Designing a nanobody against an S-protein homolog from fabids

Target, the S-protein homolog: MTVNITNEISGVNNQLTVHCKSGDDDLGVHKLPHLVSYTFTFRPNFWGSTLFYCKFQWSSWLHYFDIYKDSRDNLRCNQTLCLWIISEKGICMFNYDTKNYDYCYAWPLAK

Starting nanobody, numbered sequentially along the chain: DVQLVESGGGLVQPGGSLRLSCAASESIFRYNPMAWYRQGPGEQRELVAVILNNVPPYYADSVKGRFTISRDNAKNMVYLLMSNLRPEDTAVYYCNRLVGGPWGQGTQVTVSS

In silico complex, binder last:
């Protein structure tokens, strides 16, 4: 399984800092300029309980998101590739059925 | 203004092969995943293949085992080797980032007897 995260944050101070972890792994801190991507690969565990969660920071904003959950994402990612875009309004994943980034989750309004 | 120039399309018989090329104008593209899309007559543009950094490429099920995506980062080039072509592969082929537009003019591939 592969997860790809692309920085679509626009405006000033649009560098996206990404820090993803699972129960077993710390994937480190990655700073993404506008339109640059971070990609990582893993094998889902036998129990179907694989979870990766990420901290996203840009400008004065800080948000957390479960970037991969087996229960939500295994079938959505065509069992192969999860494509995410990050914007000021939220995070969206590519939908292979509609061919659009329409699995969207809004960021909370409070910091 | 990003320039993406697709080339290498043409008319080919079923079972034939073509190699498409994509020239990108900016070096930032060599650090990003790049993709080939295609749009058949009356259809929505669909994702065909993705070349990623340091992981295996992705292929749509309809092209697995027949198409190979590759890149030359020194030249900012992306390629799609298409083999065992079928009439349903007839489309305009586009290269781009995973996030969409702006789009180039594309290159027409026509598979017909």
């Amino acid at each position: 399984m592969t997860v790809n995260i692309t920085n679509e944050i626009s405006g000033v101070n649009n560098q996206l800092t990404v820090h993803c972890k699972s129960g077993d792994d710390d994937l480190g801190v990655h700073k993404l300029p506008h339109l640059v991507s971070y990609t990582f690969t893993f094998r889902p565990n036998f129990w179907g309980s694989t979870l990766f969660y990420c901290k996203f920071q840009w400008s004065s904003w800080l948000h957390y998101f479960d970037i991969y959950k087996d229960s939500r994402d295994n079938l959505r990612c065509n069992q192969t590739l999860c494509l995410w875009i990050i914007s000021e309004k939220g995070i969206c994943m590519f939908n292979y059925d509609t061919k659009n980034y329409d699995y969207c989750y809004a960021w909370p309004l409070a910091k | 203004d990003v320039q993406l120039v697709e080339s290498g399309g043409g008319l080919v018989q079923p079972g034939g092969s073509l190699r498409l090329s994509c020239a990108a104008s900016e070096s930032i593209f060599r650090y990003n995943p790049m993709a080939w899309y295609r749009q058949g007559p009356g259809e929505q543009r669909e994702l065909v293949a993705v070349i990623l950094n340091n992981v295996p490429p992705y292929y749509a099920d309809s092209v697995k085992g027949r198409f190979t995506i590759s890149r030359d980062n020194a030249k900012n080039m992306v390629y799609l080797l298409m083999s065992n072509l079928r009439p349903e592969d007839t489309a305009v082929y586009y290269c781009n980032r995973l996030v969409g537009g702006p789009w180039g003019q594309g290159t027409q591939v026509t598979v017909s007897s």

The structures and binding outcomes described here are all computed, and none has been measured.

1. The edits V55I and Y58F, both in CDR2, give lower predicted affinity than the starting design, our first reference. Binder V55 only grazes the target, whereas Y58 hydrogen-bonds to target N78 and rests against T80, L81 and Y96. Phenylalanine lacks the hydroxyl for that bond, a plausible cost, but the variant has no reliable pose and the edits cannot be separated.

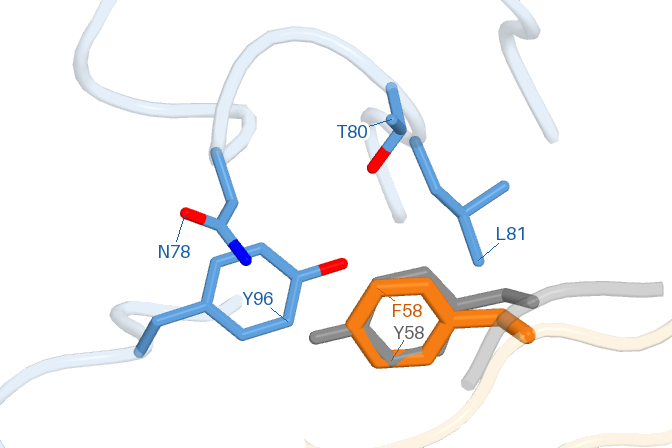
Y58F beside target N78, T80, L81 and Y96, with the old side chain gray, the new one orange and target residues blue. Only one of the repeated predictions is pictured each time, with dashes for its possible hydrogen bonds; only those that persist from model to model count as bonds in the text.

2. With V99T in CDR3, predicted affinity is lower. The valine lies against target T6, E8 and I85. Threonine has nearly the same shape but swaps a methyl for a hydroxyl, and the model can no longer place the binder with confidence. The likely lesson is that this spot prefers a nonpolar surface.

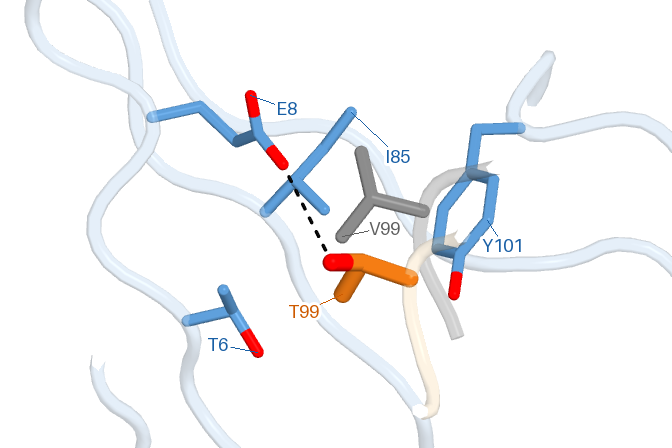
V99T with target T6, E8, I85 and Y101.

3. Pairing I28L in CDR1 with V55H in CDR2 lowers predicted affinity. Binder I28 leans on target V36, and V55 just reaches T2, T39 and T41. Leucine moves a branch point, while histidine adds a polar ring. Either could disturb the fit, and no dependable pose emerges to show which.

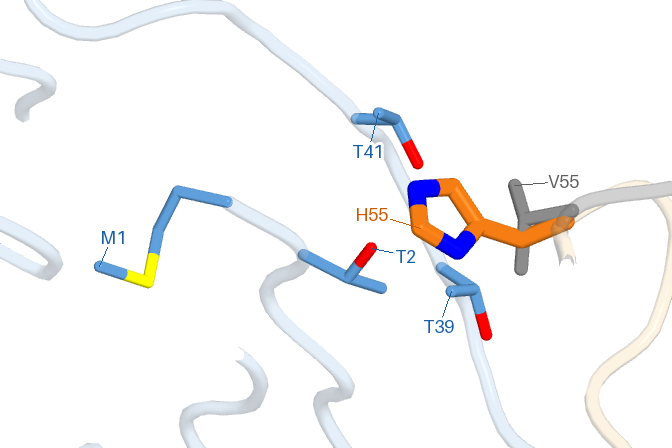
V55H, laid onto the earlier design's pose, near target M1, T2, T39 and T41.

4. Predicted affinity is lower for N32D in CDR1. The asparagine hydrogen-bonds to the backbone of target L35 and S37 and touches V36. Aspartate is similar in size, but it is charged and cannot donate a hydrogen bond, so it may suit this stretch of strand poorly. The variant's placement is uncertain.

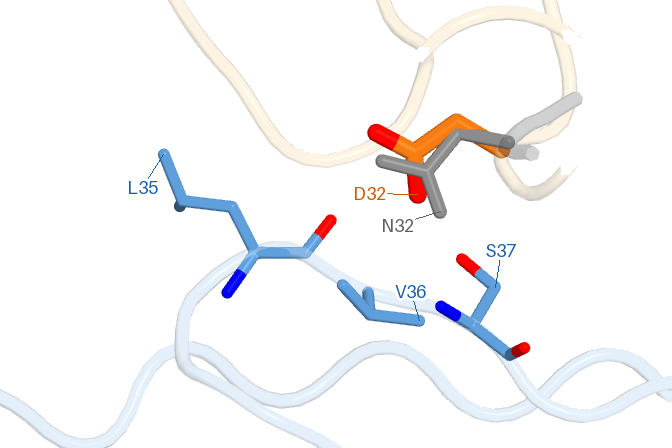
N32D, laid onto the earlier design's pose, beside target L35, V36 and S37.

5. Combining P33A in CDR1 with Y58L in CDR2 yields lower predicted affinity. The proline sits against target S37 and restrains its own loop, while the tyrosine bonds to target N78 and covers the residues nearby. The edits remove both the restraint and the aromatic ring, and the resulting pose is too uncertain to interpret.

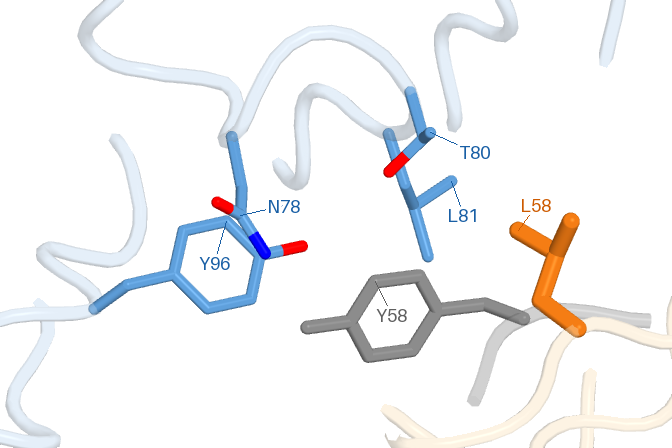
Y58L with target N78, T80, L81 and Y96.

6. Y58L alone also has lower predicted affinity, again without a trustworthy pose, so this edit is costly even with binder P33 intact. Leucine is hydrophobic, but it cannot bond to target N78 and probably makes a poor substitute for a flat ring against T80, L81 and Y96.

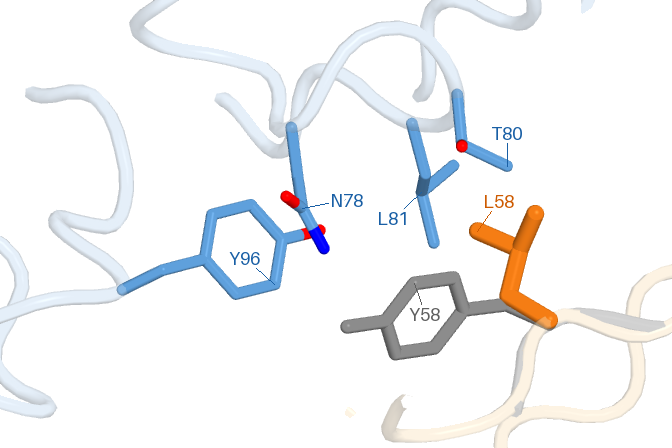
Y58L, laid onto the earlier design's pose, near target N78, T80, L81 and Y96.

7. V50I in CDR2 and V99Y in CDR3 together give higher predicted affinity, and this variant becomes the reference. Isoleucine keeps the valine's contact with target L81. Tyrosine retains target E8 and I85 and trades T6 for Y101, plausibly a good partner for its ring. Elsewhere, binder Y31 gains a contact with target V36 and backbone hydrogen bonds to S37. Binder N32 and P33 lose their links to that serine, and framework E46 leaves target K99. Neither edit can take sole credit.

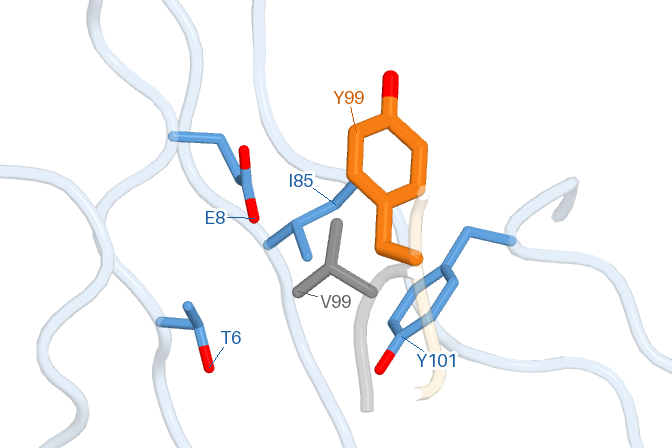
V99Y among target T6, E8, I85 and Y101.

8. After Y99I, predicted affinity is far lower. The tyrosine spans target E8, I85 and Y101, whereas the isoleucine variant cannot be placed reliably. Since isoleucine is also hydrophobic, the result suggests that the ring's reach and shape matter here.

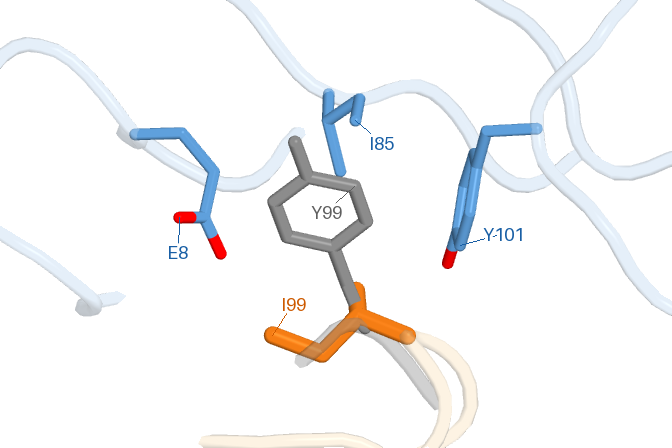
Y99I next to target E8, I85 and Y101.

9. R97E in CDR3 makes predicted affinity much lower. The arginine forms a salt bridge with E8, on a target loop. Glutamate would turn that attraction into repulsion, a likely reason why the model finds no convincing pose.

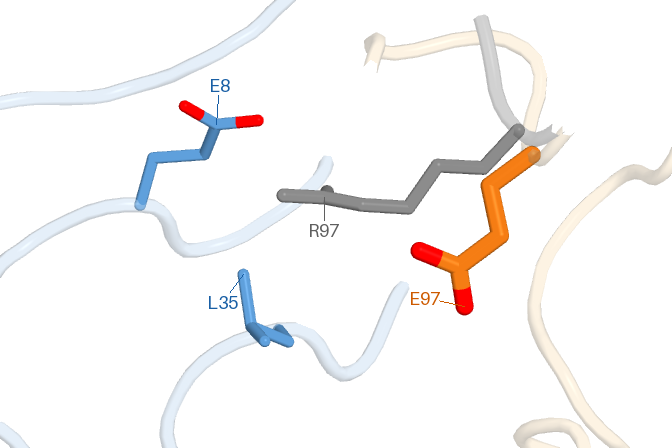
R97E with target E8 and L35.

10. A variant carrying Y31L in CDR1 and R97K in CDR3 has far lower predicted affinity. Binder Y31 touches target V36 and bonds to S37 through its backbone, while R97 pairs with target E8. Neither replacement holds a lasting contact, although binder Y99 gains a hydrogen bond to E8. Lysine's charge alone may not replace arginine's longer, forked side chain, but Y31L could also account for the loss.

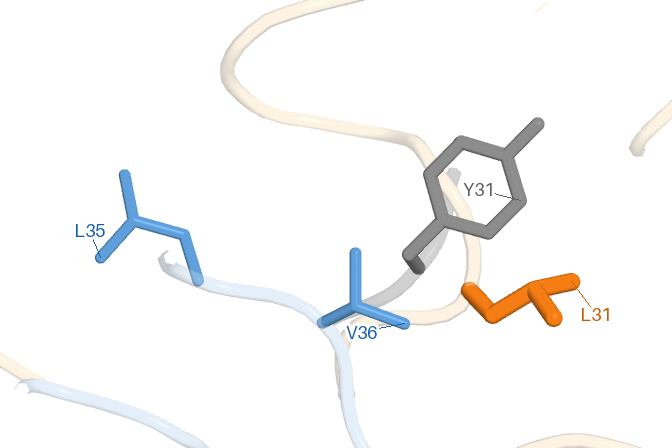
Y31L beside target L35 and V36.

11. Predicted affinity is lower when N54G in CDR2 accompanies Y99I. Binder position 54 has no persistent target contact before or after. This time isoleucine can be placed: it meets target T6, E8 and I85, as the original valine did, but misses Y101. That again points to the value of the ring. The contacts do not explain why the loss is milder than with Y99I alone.

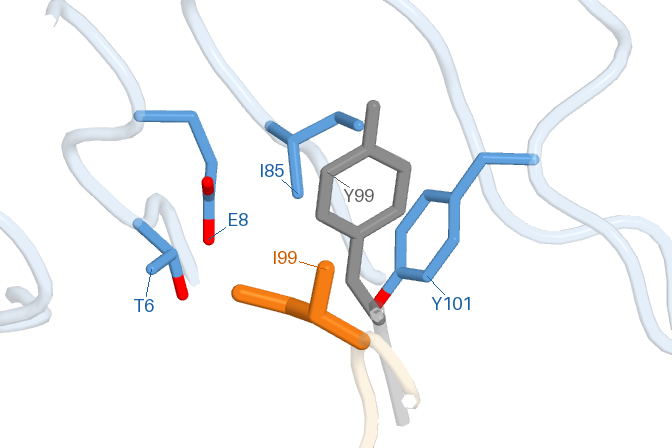
Y99I with target T6, E8, I85 and Y101.

12. The CDR1 edit F29S gives higher predicted affinity and is carried into the new reference. Neither phenylalanine nor serine holds on to the target, but their neighbors shift. Binder R30 takes over target V36, Y31 moves to L35 and gives up its bonds to S37, and N32 gains a hydrogen bond to T39. Removing the bulky ring may let the loop settle differently, an indirect effect.

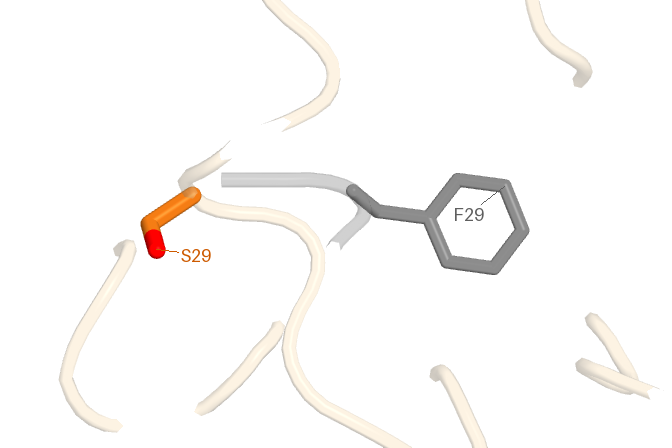
F29S, with the old binder laid onto the new pose and no target residue close enough to draw.

13. Shortening a CDR2 side chain with L52V leads to higher predicted affinity, and the reference takes on this edit. Leucine touches target N4, L81 and L83, while valine keeps only L81. Binder I50 now reaches target L83, and N32 loses its bond to T39. The smaller residue may let its neighbor sit closer to the hydrophobic strand, so lost contacts need not mean a worse fit.

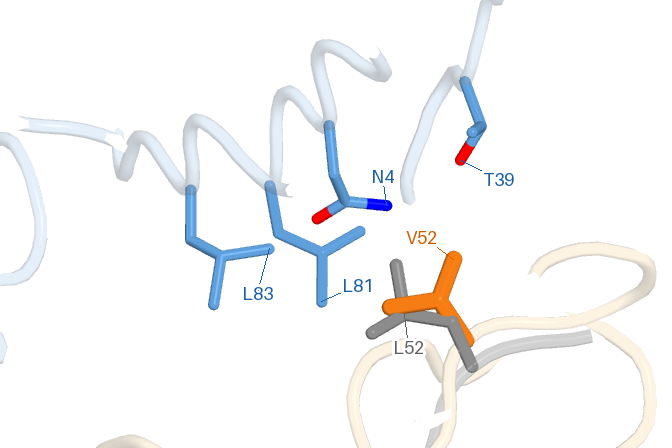
L52V near target N4, T39, L81 and L83.

14. For L98R in CDR3, predicted affinity is far lower. In the reference, the leucine nestles against target F94 and Y101. Arginine keeps Y101 and forms a salt bridge with target E8, but abandons F94. Binder Y99 also loses target E8, I85 and Y101, touching N100 instead. The new charge pair apparently cannot repay the disrupted hydrophobic packing.

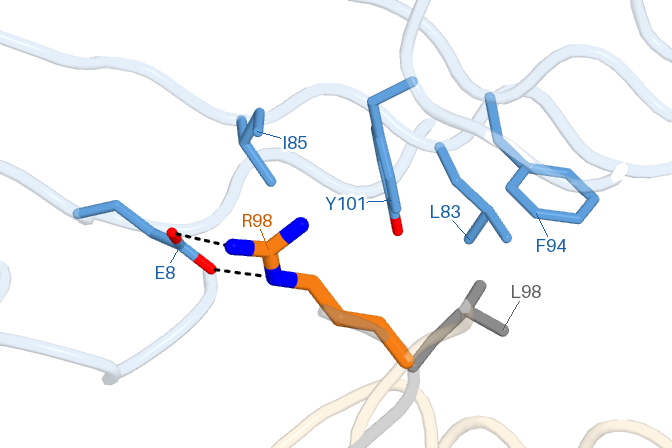
L98R among target E8, L83, I85, F94 and Y101.

15. Y58S in CDR2 results in much lower predicted affinity. The tyrosine now lies against target Y96, which serine hardly reaches. The loss spreads, as binder framework L47 leaves target F94 and I50 leaves L83. A hydroxyl on a short side chain seems no substitute for the ring, which may help seat this whole side of the binder.

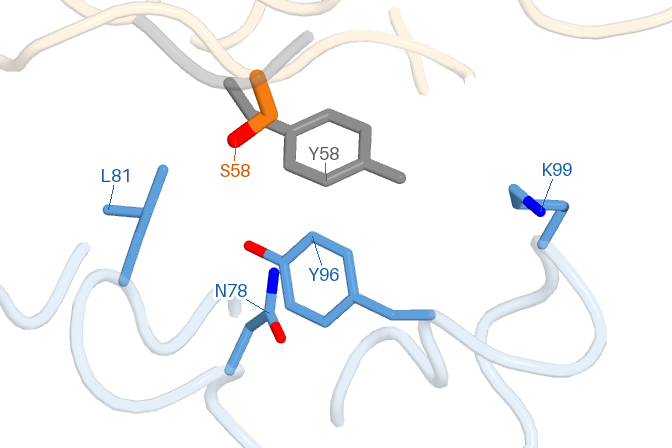
Y58S with target N78, L81, Y96 and K99.

16. With M34L in CDR1 and V55A in CDR2, predicted affinity is higher, and both edits enter the reference. Binder position 34 makes no steady contact with the target as either residue, and alanine touches target T2 just as valine does. The visible gain is hydrogen bonding from the backbone of binder R30 to target S37. The edits may help the loops settle, but their contributions cannot be told apart.

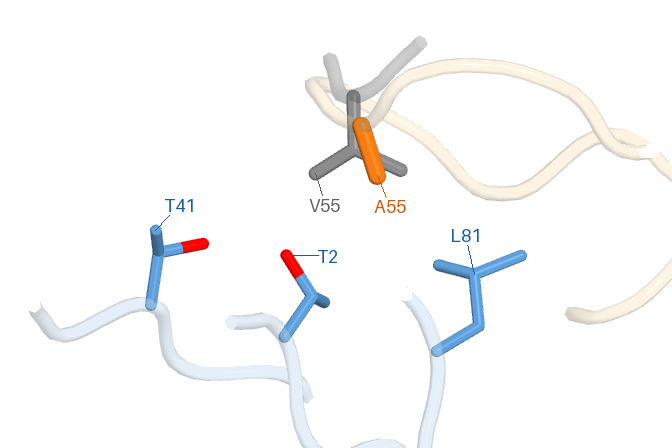
V55A beside target T2, T41 and L81.

17. Two CDR1 edits, Y31T and N32S, give lower predicted affinity. Binder Y31 only brushes the target by now, as does threonine. Binder N32 bonds through its backbone to target N4, T6 and S37, and through its side chain to S37. Serine keeps only the backbone bonds to T6 and S37, and binder R30 loses its backbone bond to S37. The thinner network is a plausible cause, though either edit may contribute.

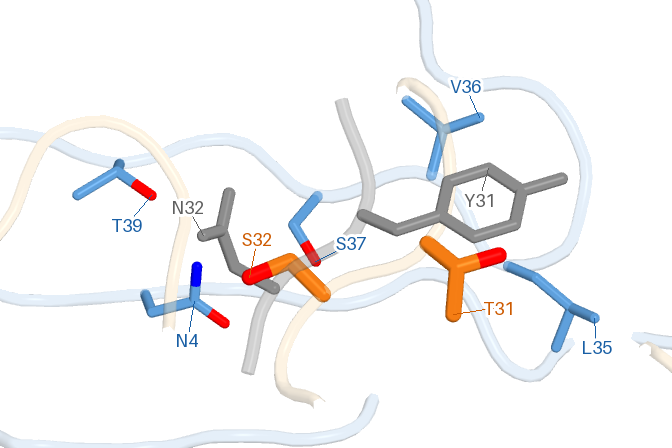
N32S and Y31T with target N4, L35, V36, S37 and T39.

18. Predicted affinity is lower for N32A in CDR1 combined with P56R in CDR2. Alanine loses the asparagine's hydrogen bonds and only skims target T6 and S37. Binder position 56 stays marginal, with proline grazing target L81 and arginine grazing T80 and L81, while binder V52 gains a contact with target N4. The missing bonds probably matter, but removing proline may also loosen CDR2.

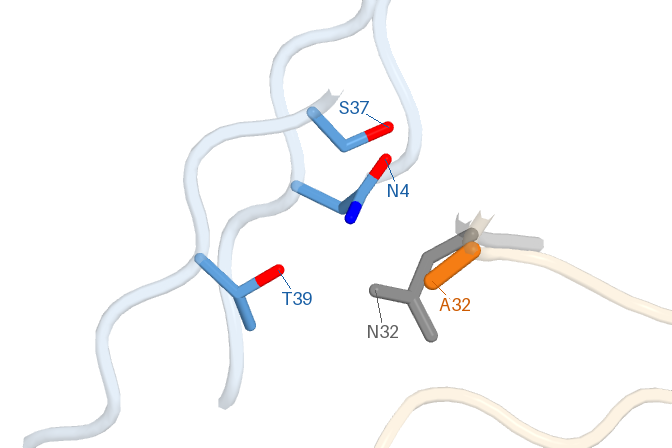
N32A near target N4, S37 and T39.

19. I50D in CDR2 leaves predicted affinity far lower. The isoleucine sits against target L83 and F94, both nonpolar strand residues. Aspartate would have to shed water there without a compensating charge, which probably explains why no credible pose remains.

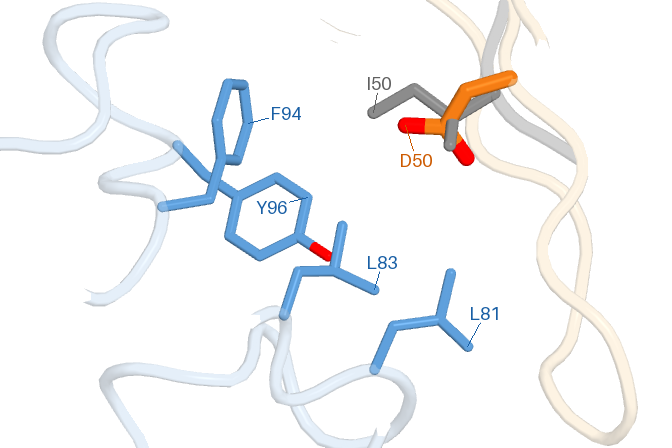
I50D, laid onto the earlier design's pose, with target L81, L83, F94 and Y96.

The best design is variant 16, which carries F29S, M34L, V50I, L52V, V55A and V99Y. Its modelled interface is confident, and its predicted affinity is far higher than that of the starting nanobody.

Its sequence: DVQLVESGGGLVQPGGSLRLSCAASESISRYNPLAWYRQGPGEQRELVAIIVNNAPPYYADSVKGRFTISRDNAKNMVYLLMSNLRPEDTAVYYCNRLYGGPWGQGTQVTVSS

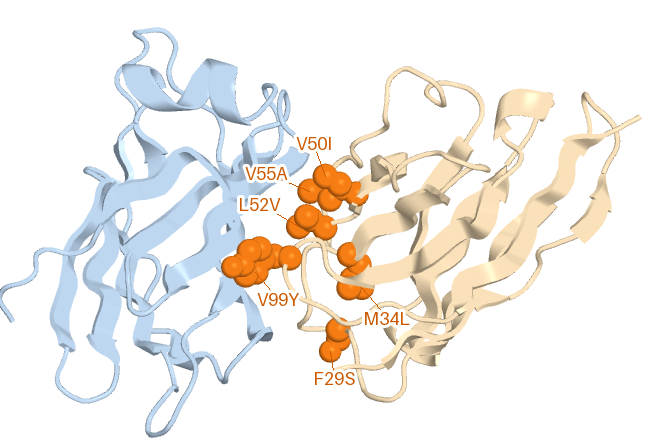
The final complex, with the target pale blue, the binder pale orange and side chains that differ from the start as orange spheres.

The predictions favor a binder that covers the target's hydrophobic strand residues L81, L83, I85, F94 and Y101 with nonpolar or aromatic side chains. Binder L47, I50, V52 and L98 supply aliphatic packing, with P33 also resting on target L83. Tyrosine is preferred at binder position 58, against target Y96 and K99, and at position 99, against target E8, I85 and Y101.

Polar contacts complete the modelled interface. Arginine at binder position 97 pairs with target E8, asparagine at position 32 bonds to target N4, T6 and S37, and the backbone of binder R30 also engages S37. Smaller side chains are favored at binder positions 29 and 52, and alanine is accommodated at 55.

The predictions argue against charge at binder positions 50 and 98, an acid at 32 or 97, and replacing the tyrosine at 58 or 99 with a smaller side chain. They also discourage adding a salt bridge at the expense of established hydrophobic packing.